# Mutating a minibinder against an Anaerolineae hydrogenase maturation protease

The target was a hydrogenase maturation protease from Anaerolineae.

Target sequence: MIQGRLFFLSASVNPKTLIIAYGNRDRQDDSAGWHVLALVAARLGLQAPEQPGEWVETKDGSLRLLYLYQLLPEMAEDLVDYAEVIFVDAHNAAELPELVFEPVNPTWQHSAFTHHLSIGELLMITQTLFGRCPEAWLLSVRGYMFEFSQELSPKTQALARQAAEMLYTHLIGEASALNSKPEKE

Starting binder: MIMTKEEMSEDFVIHVKEYSEIADNPDDREEKKKELKKDIKKLMKHLEKHNDKELAKFLTRLLDKLESL

This is the structural model for those sequences.
């Protein structure tokens, strides 16, 4: 057992990370987020969540992997206690890179493509109702095929593998930085 | 007359946004909080009709949290 001290923060900071993959597992590349989550879970020796609303977490409780069909405003309370939330999904926007991994800020600016809740809006709801929100990231993978299938297209499968490596590297980097306690940059 | 869950959720988001924009006036904030409670109650009533007990429990907790604001 490693006795290394995770940073014990005040009640205003939660060291836990939540990864939320969302999308429809029956619509081929719309399930890219779940596939990224499953690849990371395997690297961690975990069984991926199988159904929407299910989650798994690391033995020390520092990382939770959650699968959802879609984002809903009522989940705002579930986010408030995390230091970091990483959203993982699929996109089909020709103007975006095939892989996007970037911070997301709270914003009322909505997605033009759906009536569905945006990450920015969900963060605004969390901040407005509960007085804080986690640091948030979006990891998004371009989908190319959206037929009735649980298998990714070959091109999106390759992207999902790359995204899983980016996500895993990010998680390892955070663990190293926390243990070394680097001075602020 | 009859609203879908999606339409009720959209109203909730709009009212949270309006609430956030009235940050400094206590009277206006209380009025908007009442609107948020009303939206949550509509969602709970809809969920009772559709027998979704887990989401109704979540909305009950959210309503309790709003009382503490």
């Amino acid at each position: 057992m490693i006795q290394g001290r995770l940073f014990f923060l005040s009640a205003s900071v939660n060291p836990k990370t939540l990864i939320i993959a969302y999308g429809n597992r029956d619509r081929q590349d719309d399930s890219a987020g779940w596939h990224v989550l499953a690849l990371v879970a395997a690297r961690l020796g975990l069984q991926a969540p199988e159904q929407p609303g299910e989650w798994v977490e690391t033995k020390d409780g520092s990382l939770r992997l959650l699968y959802l069909y879609q984002l809903l405003p009522e989940m705002a309370e579930d986010l408030v206690d995390y230091a970091e939330v990483i959203f993982v999904d699929a996109h089909n926007a020709a103007e975006l890179p095939e892989l996007v991994f970037e911070p997301v800020n709270p914003t009322w600016q909505h997605s033009a493509f759906t009536h569905h809740l945006s990450i920015g809006e969900l963060l605004m709801i969390t901040q407005t109702l509960f007085g804080r929100c986690p640091e948030a990231w979006l990891l998004s993978v371009r989908g190319y095929m959206f037929e009735f299938s649980q298998e990714l297209s070959p091109k999106t499968q390759a992207l999902a593998r790359q995204a899983a490596e980016m996500l895993y590297t990010h998680l390892i980097g955070e663990a190293s930085a926390l243990n070394s306690k680097p001075e602020k940059e | 007359m009859i609203m879908t869950k999606e339409e009720m959720s959209e109203d909730f988001v709009i009212h949270v946004k309006e609430y956030s924009e009235i940050a400094d006036n206590p009277d206006d904030r209380e009025e908007k909080k009442k609107e948020l409670k009303k939206d949550i109650k509509k969602l709970m009533k809809h969920l009772e009709k559709h027998n979704d007990k887990e989401l109704a429990k979540f909305l009950t907790r959210l309503l309790d949290k709003l009382e503490s604001l």

All structures and outcomes here were predicted computationally, and none was tested in the lab.

## 1. p.Lys17Leu + p.Leu69Ile

In the starting binder, the first template, Lys17 in helix 1 touched target Trp108, and the terminal Leu69 touched target Leu129. These mutations were predicted to impair binding. No reliable binding mode emerged, so contacts could not explain why.

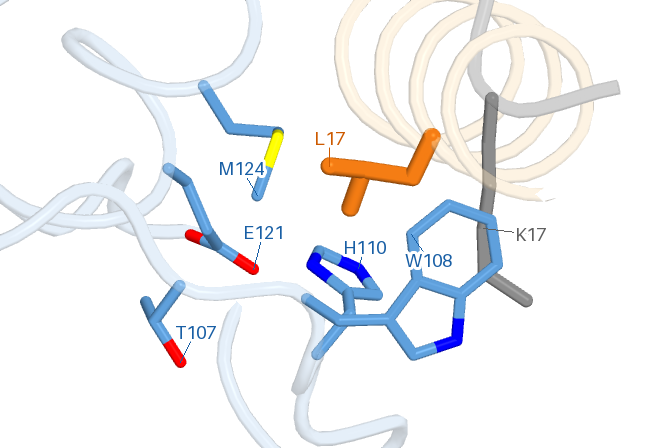
The p.Lys17Leu site near target Trp108, with the old side chain gray, the new one orange and target residues blue. Throughout, dashed lines are the polar contacts of just the one model drawn; only those that persist from model to model count as bonds in the text.

## 2. p.Lys17Ile + p.Phe58Leu

Lys17 lay against target Trp108, and Phe58 in helix 3 against target Glu74 and Met75. The design was predicted to bind more weakly. Its placement was uncertain, and neither mutation could be blamed individually.

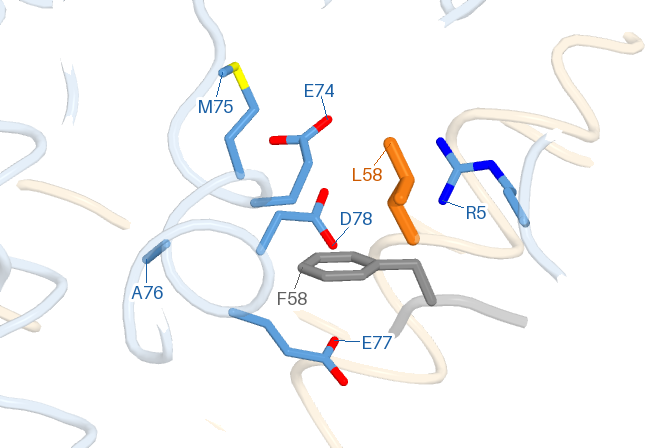
The p.Phe58Leu site near target Glu74 and Met75.

## 3. p.Val16Trp + p.Leu62Met

Val16 sat among target Trp108, Ile125 and Thr128, while Leu62 met target Phe130. Predicted affinity hardly changed, and the template stayed. In a shifted pose, Trp16 also reached target Leu129 and hydrogen-bonded to Thr128, while Met62 moved to target Leu129. Losses elsewhere, including Ser20's hydrogen bond to target Trp108, may have offset the gains.

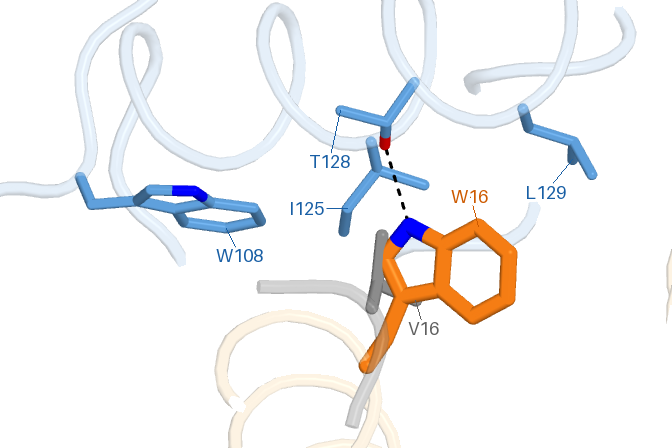
The p.Val16Trp site near target Trp108, Thr128 and Leu129.

## 4. p.Phe12His + p.Phe58Tyr + p.Leu66Phe

Phe12 contacted target Pro73, Phe58 target Glu74 and Met75, and Leu66 target Leu129. The combination was expected to reduce affinity. It gave no dependable pose, though added polarity at positions 12 and 58 may have hindered packing.

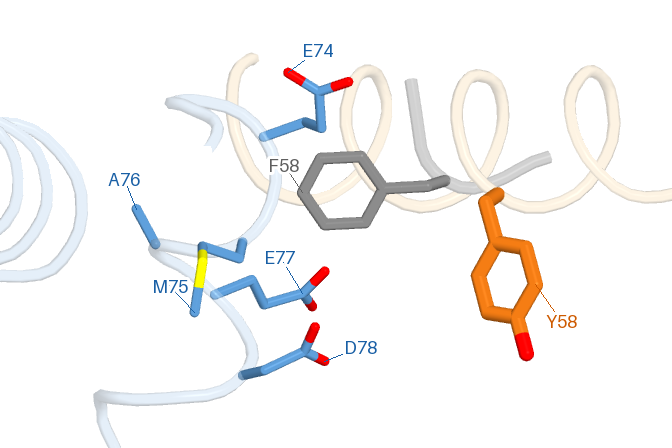
The p.Phe58Tyr site, overlaid on the earlier pose, near target Glu74 and Met75.

## 5. p.Val16Ala + p.Arg61Glu + p.Leu66Gln

Val16 occupied the target's Trp108 patch, Arg61 formed salt bridges with target Glu77 and Asp78, and Leu66 touched target Leu129. Replacing them was predicted to destabilize the complex. The geometry was unresolved, but lost hydrophobic surface and repulsion between acids were plausible causes.

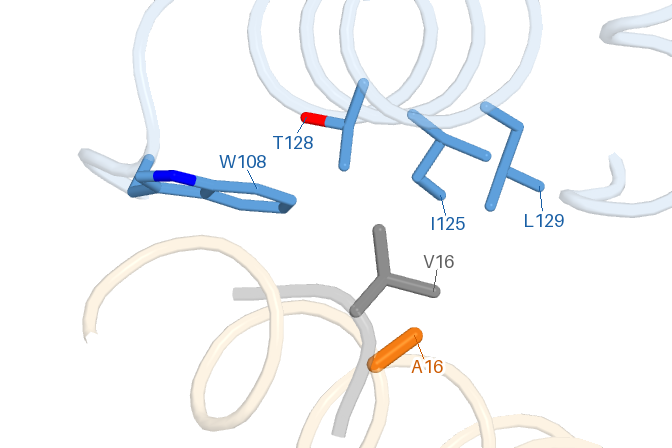
The p.Val16Ala site, overlaid on the earlier pose, near target Trp108 and Ile125.

## 6. p.Val16Ser + p.Tyr19Gln

Both original residues touched target Thr128, with Val16 also meeting target Trp108 and Ile125. Weaker binding was predicted, without a trustworthy pose. Smaller, polar side chains probably covered this largely nonpolar patch poorly.

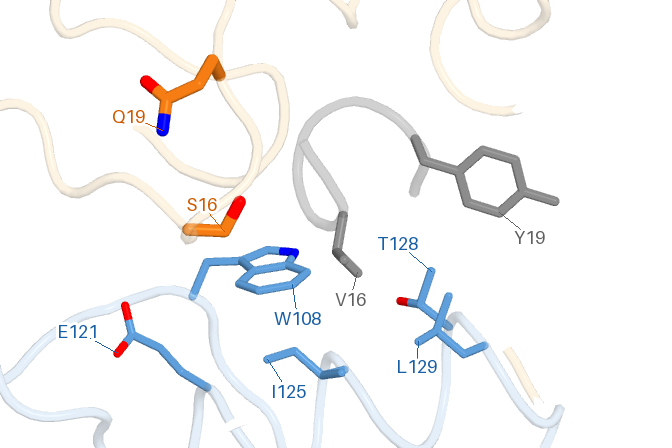
The p.Val16Ser + p.Tyr19Gln sites, overlaid on the earlier pose, near target Trp108 and Thr128.

## 7. p.Lys17Ile + p.Leu69Trp

Lys17 rested on target Trp108, and Leu69 on target Leu129. This pair was predicted to impair binding. The binder could not be placed reliably, leaving the cause open.

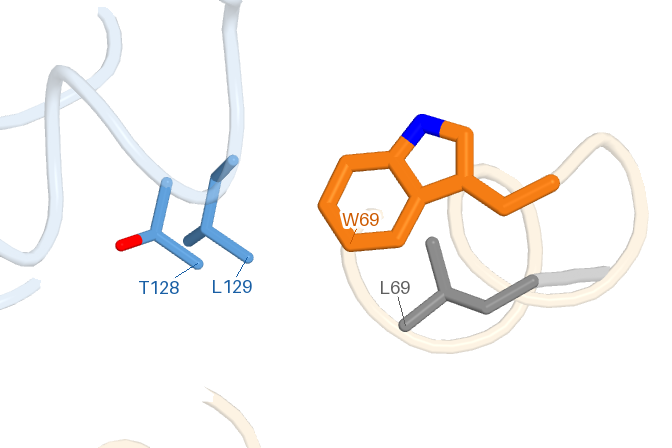
The p.Leu69Trp site near target Thr128 and Leu129.

## 8. p.Lys17Trp + p.Leu55Ala + p.Leu69Ile

The original residues touched target Trp108, Glu74 and Leu129, respectively. Affinity was expected to fall, and the pose was again uncertain. Designs 1, 2 and 7 had also made position 17 hydrophobic, suggesting that its charge mattered, although it never changed alone.

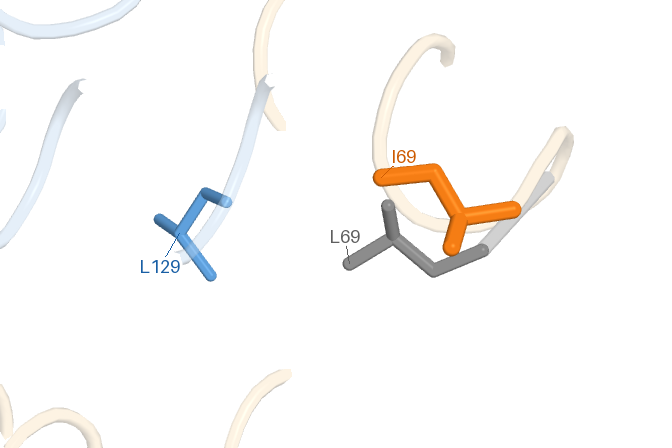
The p.Leu69Ile site near target Leu129.

## 9. p.Phe12Met + p.Lys17Arg + p.Glu54Lys

Phe12 touched target Pro73 and Lys17 target Trp108, whereas Glu54 in helix 3 had no steady partner. The design was predicted to bind far more tightly and became the template.

Met12 and Arg17 kept their predecessors' partners, while Lys54 lay against target Glu74 and formed a salt bridge with target Asp78. The pose shifted, pairing Lys57 with target Glu77 and loosening Ser20's contacts. Swapping an acid for a base beside this acidic stretch probably helped, but no mutation's share was isolated.

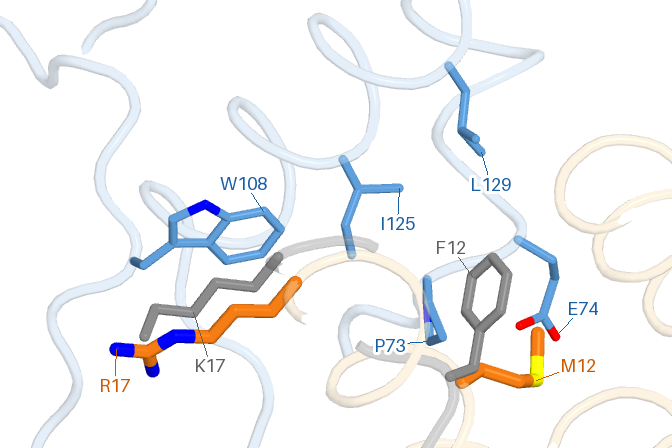
The p.Phe12Met + p.Lys17Arg sites near target Pro73 and Trp108.

## 10. p.Ser20Tyr + p.Arg61Trp

In the new template, Ser20 grazed target Trp108 and Thr128, and Arg61 leaned on target Phe130. The mutations were expected to reduce affinity sharply. Tyr20 reached target Trp108, and Trp61 target Thr128 and Leu129, but Val13 lost target Ile125 and Val16 lost target Thr128. The bulky rings may have propped the surfaces apart.

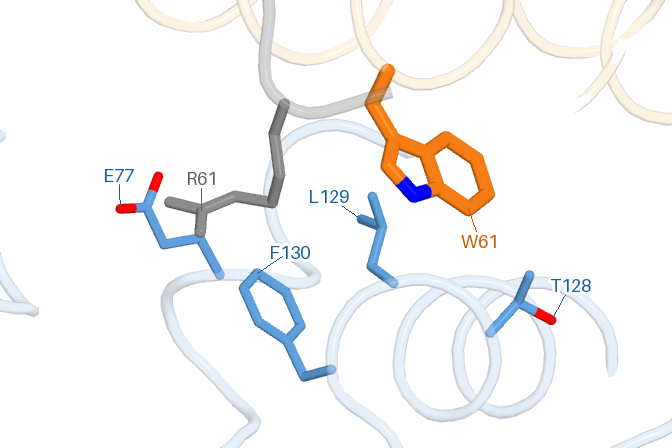
The p.Arg61Trp site near target Thr128, Leu129 and Phe130.

## 11. p.Glu6His + p.Lys54His + p.Phe58Trp

Glu6 brushed target Gln70, Lys54 paired with target Asp78, and Phe58 now covered target Pro73, Glu74, Ile125 and Leu129. A much less stable complex was predicted. His6 found no steady partner, His54 only grazed target Glu74, and Trp58 exchanged target Ile125 for Phe130. Losing the salt bridge at position 54 likely contributed.

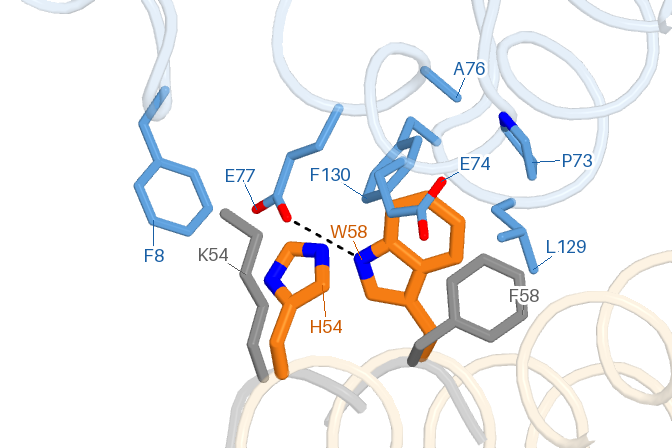
The p.Lys54His + p.Phe58Trp sites near target Glu74 and Phe130, with the old binder overlaid on the new pose.

## 12. p.Lys5Asn + p.Tyr19Leu

Lys5 formed a salt bridge with target Glu74, and Tyr19 touched target Thr128. Binding was predicted to stay about the same, so the template was kept. Asn5 lost the bridge, while Leu19 preserved the packing. Apparently neither that bridge nor the ring was essential here.

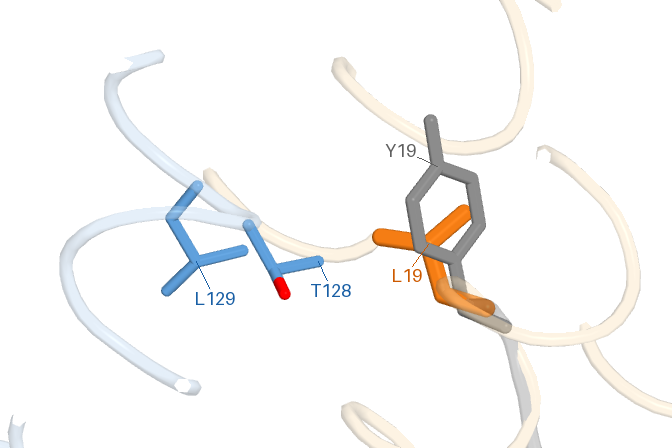
The p.Tyr19Leu site near target Thr128 and Leu129.

## 13. p.Met12Phe + p.Lys54Glu + p.Phe58Arg

Met12 touched target Pro73, Lys54 target Glu74 and Asp78, and Phe58 the patch around target Pro73 and Leu129. These mutations, two of them reversions, were predicted to impair binding severely.

The pose shifted. Phe12 still met target Pro73 and Arg58 paired with target Asp78, but Glu54 had no steady contact and Lys57 lost target Glu77. Arginine's new salt bridge apparently could not replace the lost ion pairs and hydrophobic packing.

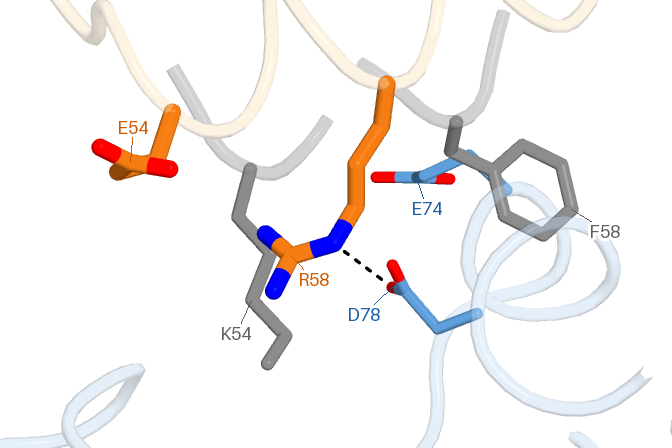
The p.Lys54Glu + p.Phe58Arg sites near target Glu74 and Asp78, with the old binder overlaid on the new pose.

## 14. p.Ser20Thr + p.Phe58Leu

Ser20 only skimmed target Trp108 and Thr128, while Phe58 contacted target Pro73, Glu74, Ile125 and Leu129. This pair was expected to enhance affinity, and the design became the template.

Thr20 packed against both residues that serine had skimmed, plausibly through its extra methyl group. Leu58 settled among target Pro73, Leu129 and Phe130, although binder Val13 lost its packing. The same leucine had appeared in design 2, so the different outcome probably reflected the accompanying mutations.

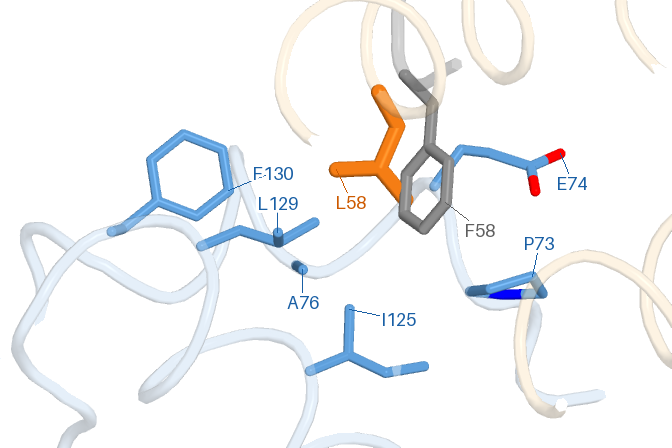
The p.Phe58Leu site near target Pro73, Leu129 and Phe130.

## 15. p.Arg17Asn + p.Leu55Arg + p.Lys57Gln

Arg17 lay on target Trp108, Leu55 touched target Pro73 and Glu74, and Lys57 paired with target Glu77. The design was predicted to bind far more weakly. Asn17 hydrogen-bonded to target Trp108, and Arg55 replaced Lys5 as the salt-bridge partner of target Glu74. However, Arg55 missed target Pro73 and Gln57 had no steady partner, which probably outweighed those gains.

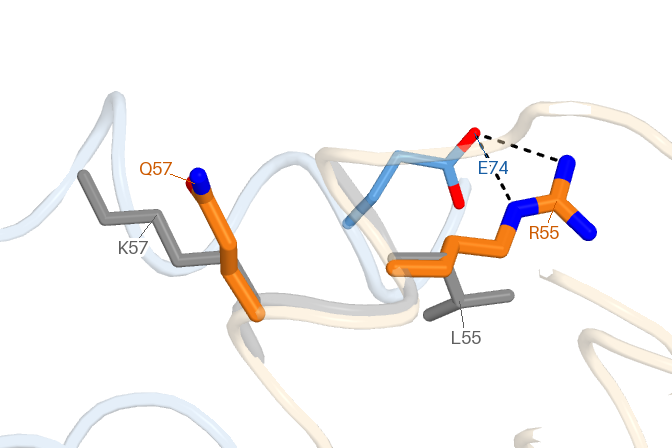
The p.Leu55Arg + p.Lys57Gln sites near target Glu74, with the old binder overlaid on the new pose.

## 16. p.Val16Leu + p.Arg17Gln

Both original residues touched target Trp108, with Val16 also meeting target Ile125 and Thr128. Reduced affinity was predicted. Those contacts survived and Leu16 added target Leu129, yet Met12 lost target Pro73 and Lys54 lost its bridge to target Asp78. The cost may therefore have arisen away from the mutated sites.

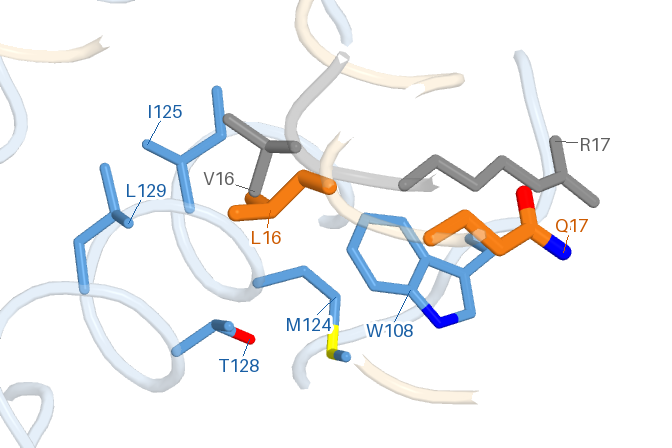
The p.Val16Leu + p.Arg17Gln sites near target Trp108, Ile125 and Leu129.

## 17. p.Leu55Gln + p.Leu58Arg

Both leucines contacted target Pro73, with Leu55 also on target Glu74 and Leu58 on target Leu129 and Phe130. Replacing them was predicted to destabilize the complex greatly. No credible pose remained, perhaps because polar and charged groups are costly to bury against a hydrophobic patch.

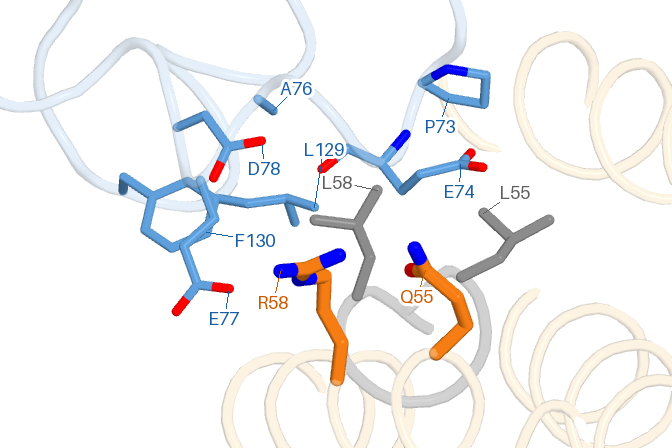
The p.Leu55Gln + p.Leu58Arg sites, overlaid on the earlier pose, near target Pro73 and Phe130.

## 18. p.Lys5Gln + p.Glu6Pro

Lys5 touched target Leu72 and paired with target Glu74, while Glu6 brushed target His116. The mutations were predicted to impair binding. Gln5 only grazed target Glu74, Pro6 had no steady partner, and Leu55 and Leu58 lost target Pro73. Since design 12 had tolerated losing Lys5, proline may have contributed by disturbing helix 1.

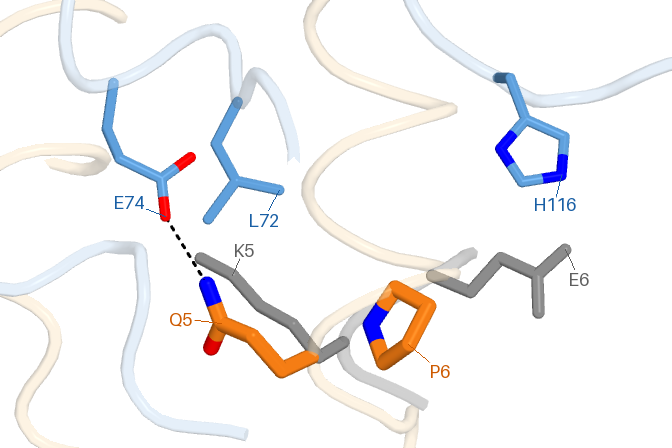
The p.Lys5Gln + p.Glu6Pro sites near target Leu72, Glu74 and His116.

## The final design and what the target wants

Design 14 was the best overall, carrying p.Phe12Met + p.Lys17Arg + p.Ser20Thr + p.Glu54Lys + p.Phe58Leu. It was predicted to bind far more tightly than the starting binder, with a confidently modelled interface.

Final binder: MIMTKEEMSEDMVIHVREYTEIADNPDDREEKKKELKKDIKKLMKHLEKHNDKKLAKLLTRLLDKLESL

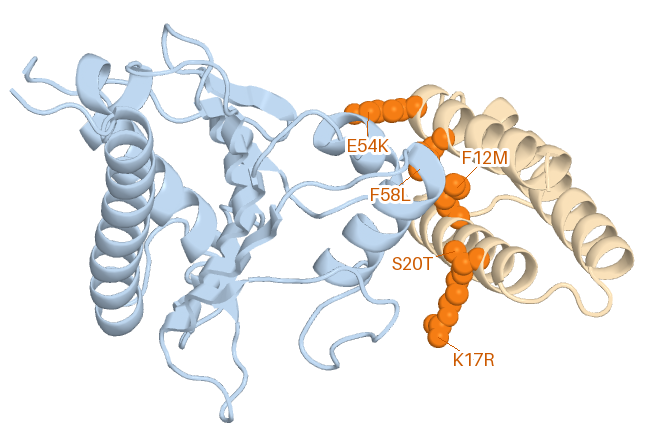
The final complex, with the target pale blue, the binder pale orange and the mutated side chains as orange spheres.

In helix 1, the predictions favored compact Val16 and Thr20 against target Trp108 and Thr128, with the long, basic Arg17 alongside and Met12 on target Pro73. In helix 3, they favored Lys54 and Lys57 opposite target Asp78 and Glu77, and nonpolar Leu55 and Leu58 over the patch formed by target Pro73, Leu129 and Phe130.

Because mutations always came in groups, the warnings for individual positions remained inferences. The predictions disfavored removing positive charge at binder positions 17, 54 or 57, putting polar or charged residues at 55 or 58, shrinking Val16, adding large rings at 20 and 61 together, and placing proline at 6.